Interviewer: The target is spermine/spermidine acetyltransferase from Vibrionaceae, and the design is an 84-residue minibinder.

Target sequence: MSLELRKINQHNFYEICQLKVAPHQRNLVDTNALSLAEANFMPCAWFKGVYLENVPIGFILINADPERLSLWRLMIDSSRQNKGYGREAIRLLKSELVKEFCVSELYTSVVPGPDSPIDFYISCGFQRTGEWVEGREIELSVSLVA

Starting design: SKLSEKEAIETFREYVENTTEEEFEQWLKSNRFTKKERAEGMKKFKKAKKFIKEHPNDKEETEKLLKDTFNYIFKKRMKKRQEQ

Computed backbone of the complex, before any changes:
Amino acid sequence: MSLELRKINQHNFYEICQLKVAPHQRNLVDTNALSLAEANFMPCAWFKGVYLENVPIGFILINADPERLSLWRLMIDSSRQNKGYGREAIRLLKSELVKEFCVSELYTSVVPGPDSPIDFYISCGFQRTGEWVEGREIELSVSLVA
Amino acid sequence: SKLSEKEAIETFREYVENTTEEEFEQWLKSNRFTKKERAEGMKKFKKAKKFIKEHPNDKEETEKLLKDTFNYIFKKRMKKRQEQ
Repeated sequence: MSLELRKINQHNFYEICQLKVAPHQRNLVDTNALSLAEANFMPCAWFKGVYLENVPIGFILINADPERLSLWRLMIDSSRQNKGYGREAIRLLKSELVKEFCVSELYTSVVPGPDSPIDFYISCGFQRTGEWVEGREIELSVSLVA
Repeated sequence: SKLSEKEAIETFREYVENTTEEEFEQWLKSNRFTKKERAEGMKKFKKAKKFIKEHPNDKEETEKLLKDTFNYIFKKRMKKRQEQ
């Protein structure tokens, strides 16, 4: 079973837009269509489709500020969740980021609560930084240099 | 890896076509838009959605309405992130 991260372009952006999170996640995660449109206005957007043997199953959006990498979106299609693909996608992501950027940390933030992905990120090696983002989200980071 | 402006507009068109007015209003609330800001965002969203349904092949006006809606919500969202 082999995942890969692929560029998104005119040939595959529509299929990435068809991926959907579970209904209980819809208010917590922007759609891929909205994220891709927003990325056009970000100075430092870095984004990839997550593919399982040529089938799109997920999406990643990074704000790749030269001083600080931040994971803004990670989604796996609802039909593919709870199979370890999110964790594998993070592993691949860390490998690609360490090759492409000169920073040693990847940041993200999560809203706390019963549906929070915080335990997922902790299982991927993220740790709380002790800071809050926008007064609402717990900041997490993981080392890219392990 | 950056989409062209045309590709970005097409992704936002997909969002507008597949998102109900109720879903969009809830999204605005979840992103800390004020009542006044939500009214303006809903006005733009509704206008774009209606026009696309009634004139699906008018690319120039569709692009204008989509840009107007997206620029409004993106600018406001970025400003709210900065105010933390």

How does the design sit on the target?

Designer: Its first and fourth helices lie against the target helix carrying Leu34, Ala37 and Phe41. Near the binder's N-terminus, Leu3 tucks among target Ile8, Leu36 and Phe47, while the second helix reaches target Arg26 and Asp30. All structures and outcomes here are computed predictions, untested by experiment. Each variant is compared with the template, meaning the best design so far.

Interviewer: Is the Ala8 to Met variant predicted to bind more or less avidly than the template?

Designer: About equally avidly, so Ala8 stays. In the first helix, alanine touches target Asn40, and methionine also reaches target Ala37. Binder Lys2 and Glu14 lose some packing, which may offset the gain.

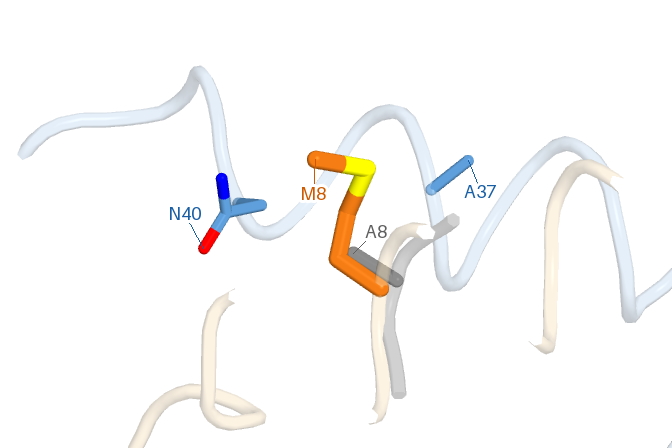
Ala8 to Met near target Ala37 and Asn40, with the old side chain gray, the new one orange and target residues blue. These views use one predicted model apiece and draw its polar contacts as dashes; the text counts only contacts that most of the models share.

Interviewer: Does Gln26 to Asp enhance predicted binding?

Designer: No, it is essentially unaltered, and the template stands. Neither residue at this second-helix position keeps a steady contact with the target, so the added charge probably has little to act on.

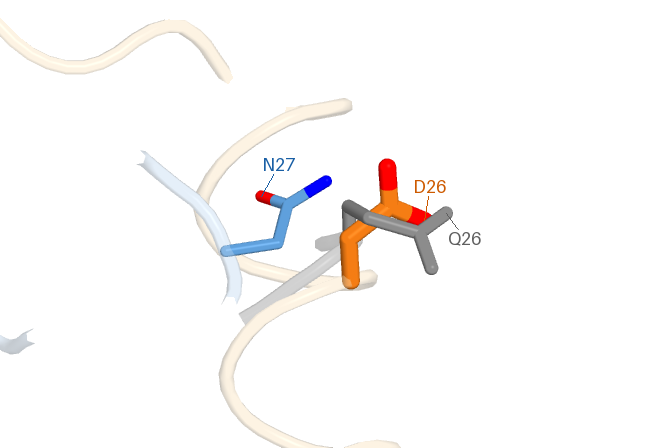
Gln26 to Asp, shown with target Asn27.

Interviewer: Would Glu7 to Asp with Thr11 to Ala hurt how the binder sticks?

Designer: No, the pair is predicted to help greatly, and it enters the template. Both edits shorten first-helix side chains. Asp7 gives up a hydrogen bond to the backbone of target Gln10 but rests against that residue and target Phe13. Ala11 keeps threonine's contacts with target Phe13 and Ala33 and drops those with Cys17 and Leu36. Less bulk may let the helix seat more comfortably, though neither edit can be credited alone.

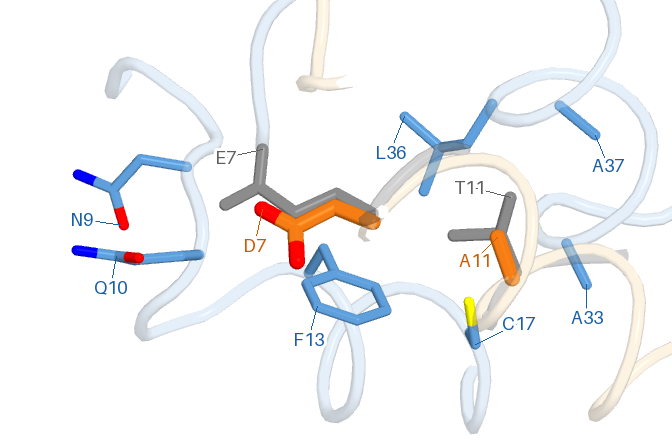
Glu7 to Asp and Thr11 to Ala, with target Gln10, Phe13, Cys17, Ala33 and Leu36.

Interviewer: True or false: Ala8 to Leu strengthens predicted binding.

Designer: False; modelled binding gets far weaker, so Ala8 stays. Leucine adds target Leu36 to alanine's contact with target Asn40, while binder Arg32 loses its packing against target Arg136. Methionine was tolerated here in the earlier template, so size alone is a doubtful explanation. Leucine's branched shape may fit poorly, or the current template may leave less room.

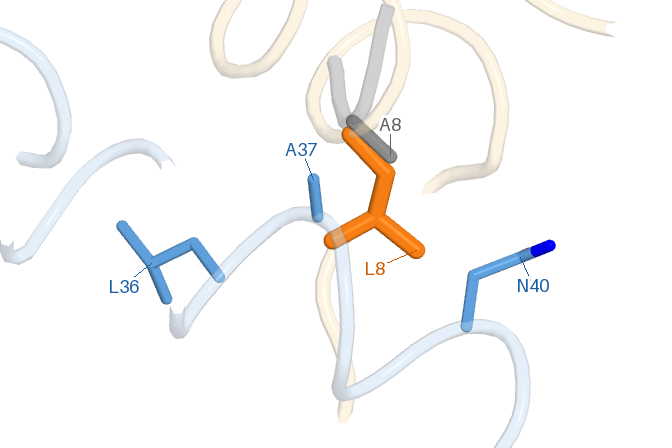
Ala8 to Leu beside target Leu36, Ala37 and Asn40.

Interviewer: Is it a worse binder after Glu23 to Gln and Arg32 to Gln?

Designer: Yes, it is predicted to bind worse, and neither edit is kept. Neutralizing Glu23 in the second helix removes its salt bridge to target Arg26. In the following loop, Gln32 avoids arginine's like-charge encounter with target Arg136 but also loses most of the contact. The missing salt bridge is a plausible cause, though it is not isolated.

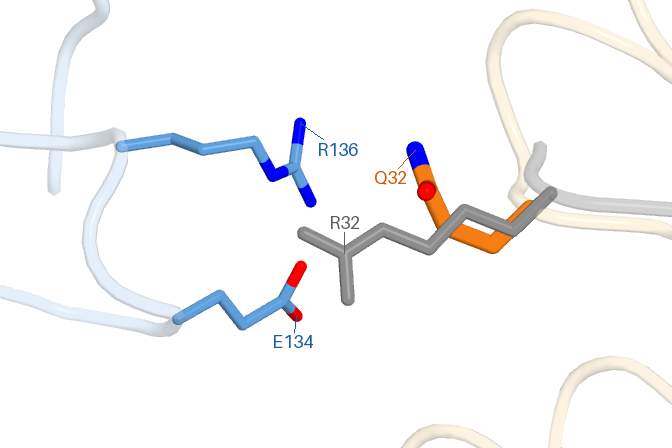
Arg32 to Gln near target Glu134 and Arg136.

Interviewer: Should the Ala11 to Val variant bind more or less avidly?

Designer: Far less avidly, by prediction, so Ala11 stays. Valine touches the same target residues, Phe13 and Ala33, but binder Leu3 loses target Phe13 and binder Arg32 stops resting on target Arg136. Valine branches close to the backbone, as threonine does, which suggests that this spot has little room beyond a methyl group.

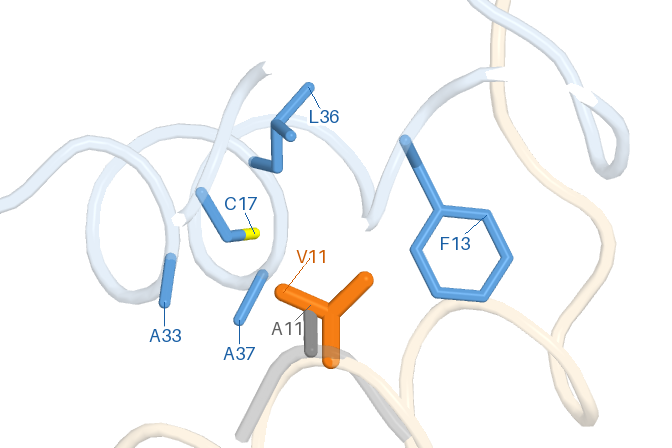
Ala11 to Val among target Phe13, Cys17, Ala33, Leu36 and Ala37.

Interviewer: Does Ser30 to Lys with Arg81 to Lys enhance binding?

Designer: Yes, it enhances predicted binding, and both edits carry forward. In the second helix, Ser30 only grazes target Arg136, whereas Lys30 hydrogen-bonds to it through the binder's backbone. In the fourth helix, Lys81 keeps the salt bridge to target Glu38 and the contact with target Trp72, without arginine's closeness to the positive target Arg73. Binder Met78 also gains packing against target Glu38 and Phe41, and the backbone of binder Leu3 bonds to target Asn40. Reduced repulsion and the new contacts may both contribute.

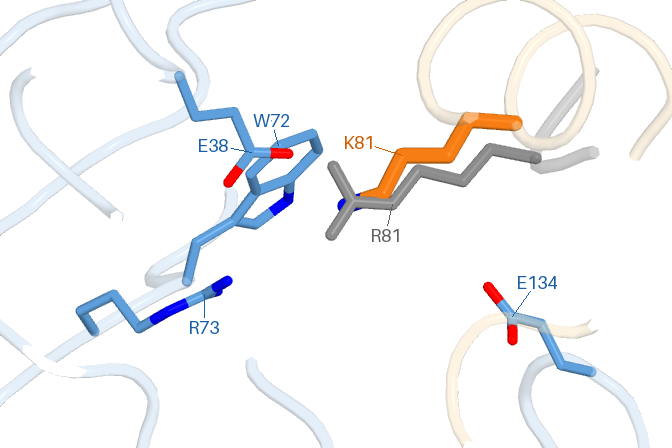
Arg81 to Lys with target Glu38, Trp72, Arg73 and Glu134.

Interviewer: Would Asn71 to Phe hurt how it sticks?

Designer: No, the prediction shows no real effect, and Asn71 stays. From the fourth helix, the new ring lies against target Phe41, which asparagine only brushes. Other contacts appear too, but binder Phe74 loses target Leu34 and Ala37, so gains and losses may cancel.

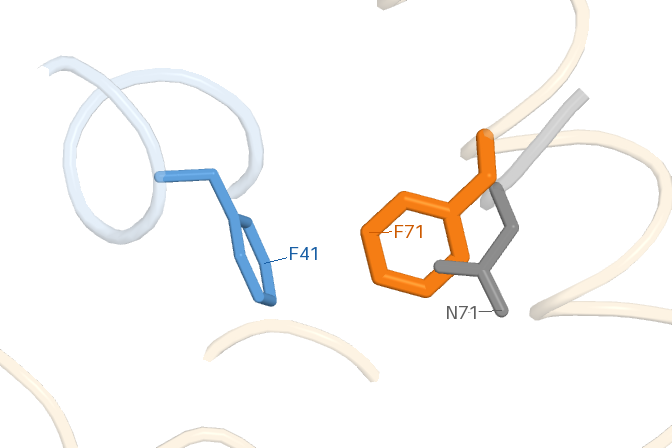
Asn71 to Phe beside target Phe41.

Interviewer: True or false: Tyr15 to Phe with Lys30 to Tyr strengthens binding.

Designer: False; predicted binding gets weaker, and the template stands. Without its hydroxyl, binder residue 15 in the first helix keeps target Leu34 but loses target Thr31. Tyr30 retains the backbone hydrogen bond to target Arg136. Farther away, binder Lys2 and Leu3 lose their hydrogen bonds with target Asn40. Either edit could be responsible.

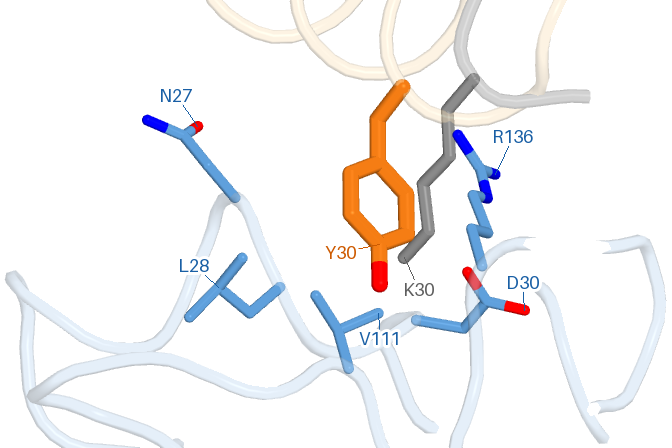
Lys30 to Tyr with target Asn27, Leu28, Asp30 and Arg136.

Interviewer: Is it a worse binder after Phe12 to Ser and Gln84 to Asn?

Designer: Yes, it is expected to bind worse, so both are dropped. Phe12 in the first helix covers target Leu34 and Ala37, while the small, polar serine scarcely reaches Ala37. At the binder's C-terminus, either amide touches target Glu134. That makes the lost hydrophobic cover the likelier cause.

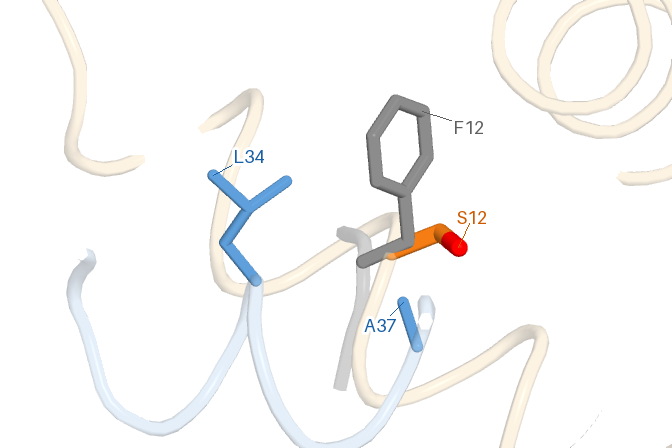
Phe12 to Ser by target Leu34 and Ala37.

Interviewer: With Lys30 to Gln and Arg32 to Trp, does it bind more or less avidly?

Designer: Less avidly in the model, and neither is kept. Gln30 loses the backbone hydrogen bond to target Arg136 and only skims the surface. Trp32 leans on that arginine and removes a like-charge pairing, but sacrifices a hydrogen bond to the backbone of target Glu134. The new packing apparently fails to repay the polar losses.

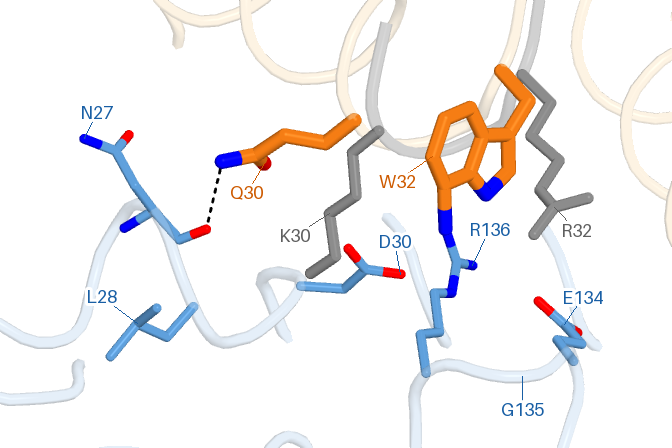
Lys30 to Gln and Arg32 to Trp near target Asn27, Glu134 and Arg136.

Interviewer: Does Leu3 to Ala with Phe12 to Glu enhance binding?

Designer: No, it sharply reduces predicted binding, and the template stands. Leu3 nestles against target Ile8, Asn9, Phe13 and Leu36, whereas alanine holds no lasting contact. Glu12 replaces the ring over target Leu34 and Ala37 with a charge that hardly meets the target. Stripping both hydrophobic patches probably explains the large drop.

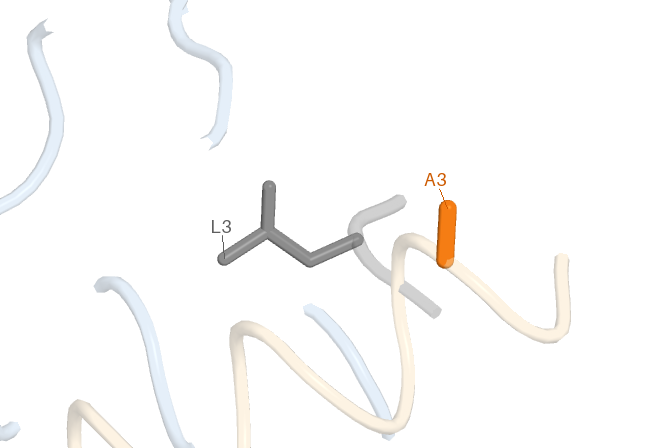
Leu3 to Ala, with the old binder laid onto the new pose and no target residue close enough to draw.

Interviewer: Would Glu14 to Asn with Phe74 to Tyr hurt how it sticks?

Designer: Yes, it is predicted to hurt, so neither carries forward. In the first helix, the shorter Asn14 loses a hydrogen bond to target Gln18 and contact with target Tyr14. In the fourth, Phe74 spans target Leu34, Ala37, Glu38 and Phe41, but tyrosine keeps only Phe41, adding a hydrogen bond to its backbone. Accommodating the hydroxyl may pull the ring off its patch, though either edit could matter.

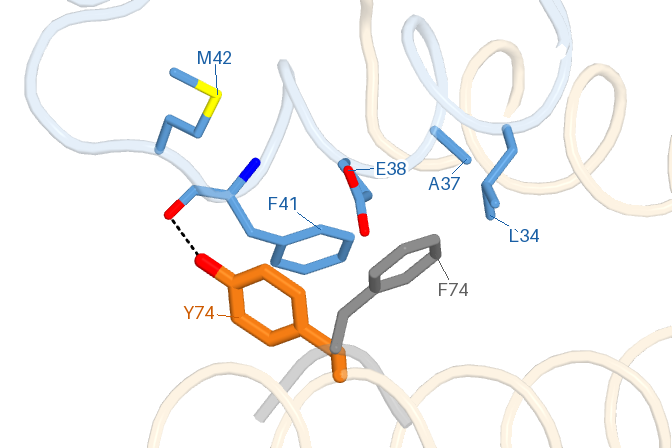
Phe74 to Tyr with target Leu34, Ala37, Glu38 and Phe41.

Interviewer: True or false: Leu3 to Pro with Lys30 to Leu strengthens binding.

Designer: False; computed binding gets far weaker, and both are dropped. Proline touches target Ala39 and Phe47 instead of filling leucine's site. It has no backbone NH, and the backbone hydrogen bond to target Asn40 disappears. Leu30 keeps its bond to target Arg136 and touches target Asn27, so proline is the stronger suspect.

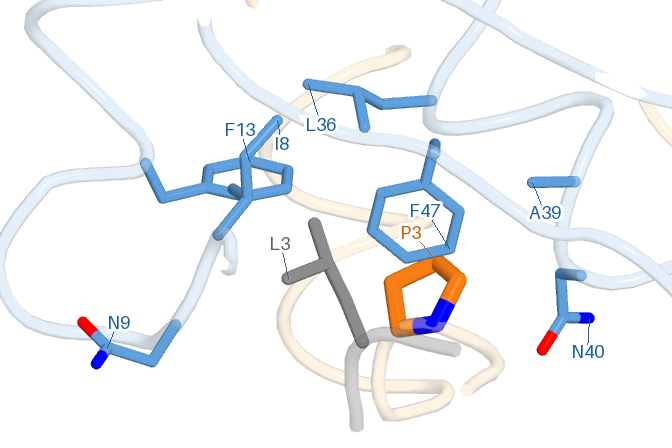
Leu3 to Pro with target Ile8, Phe13, Leu36, Ala39, Asn40 and Phe47.

Interviewer: Is it a worse binder after Phe70 to Met?

Designer: No, it is predicted to bind better, and Met70 joins the template. Both side chains reach from the fourth helix to target Ala37 and Phe41. Elsewhere, binder Ser1 gains target Trp46, while binder Lys2 loses hydrogen bonds to the target backbone. Flexible methionine may fit more easily than a rigid ring, but the contacts don't explain the gain.

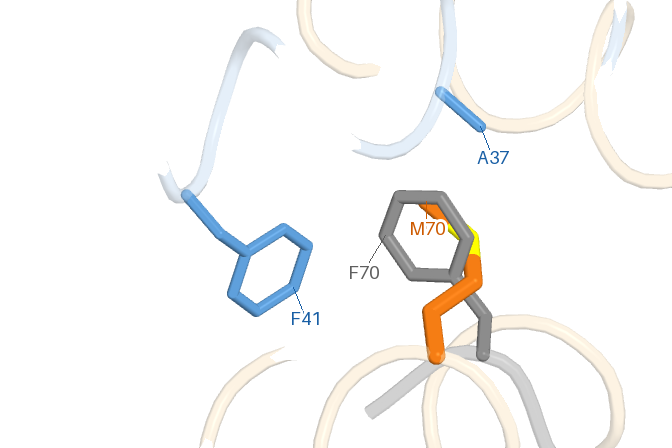
Phe70 to Met against target Ala37 and Phe41.

Interviewer: With Ser1 to Asn and Lys30 to Arg, does it bind more or less avidly?

Designer: About equally avidly, by prediction, so the template stands. Arg30 keeps lysine's hydrogen bonds and adds a salt bridge to target Asp30 and contact with target Leu28. Asn1 loses a backbone hydrogen bond with target Ala45 and packing against target Phe47. The edits may offset each other, or each may matter little.

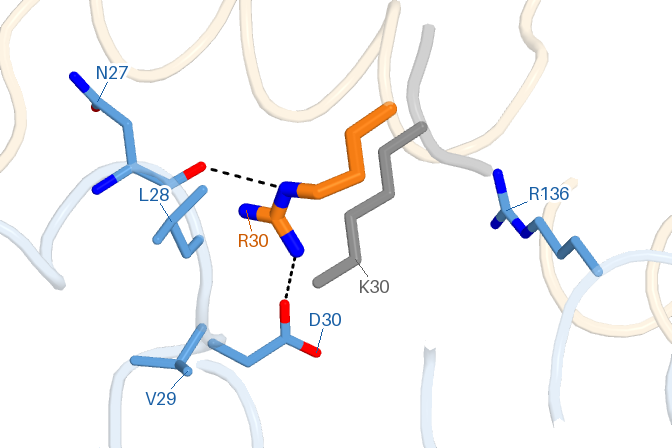
Lys30 to Arg with target Asn27, Leu28, Asp30 and Arg136.

Interviewer: Which design comes out best overall?

Designer: The one carrying Glu7 to Asp, Thr11 to Ala, Ser30 to Lys, Phe70 to Met and Arg81 to Lys. It is predicted to bind far better than the start, and its interface is modelled with confidence.

Final design: SKLSEKDAIEAFREYVENTTEEEFEQWLKKNRFTKKERAEGMKKFKKAKKFIKEHPNDKEETEKLLKDTMNYIFKKRMKKKQEQ

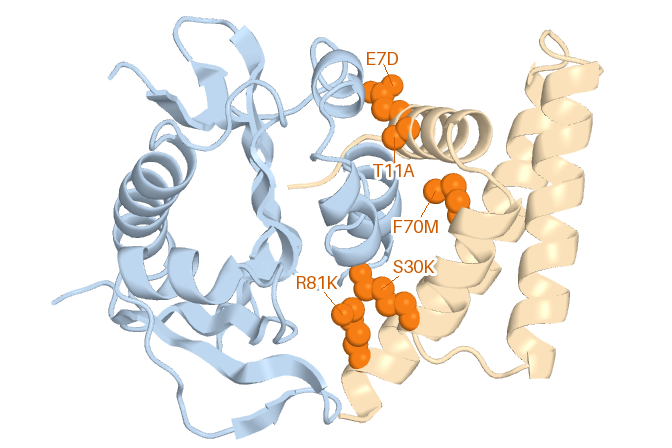
The whole final complex, with the target pale blue, the binder pale orange and side chains that differ from the start as orange spheres.

Interviewer: What does this target want from a binder?

Designer: The predictions favor hydrophobic side chains that fit closely. Binder Leu3 fills the site around target Ile8, Phe13 and Leu36, while binder Phe12, Met70 and Phe74 cover the stretch of target Leu34, Ala37 and Phe41. Single edits give the clearest preferences: alanine over valine at binder position 11, alanine over leucine at 8, and methionine over phenylalanine at 70.

Around that core, paired edits suggest keeping polar partners: binder Glu14 for target Gln18, binder Glu23 for target Arg26, and binder Arg32 for target Glu134. The favored binder also has Asp7, Tyr15, Lys81, and lysine or arginine at 30.

The predictions argue against branched bulk at binder positions 8 and 11 and, less directly, against alanine or proline at 3, polar residues at 12 and a hydroxyl at 74. Extra contact alone, as with binder Met8 or Phe71, brings no expected gain.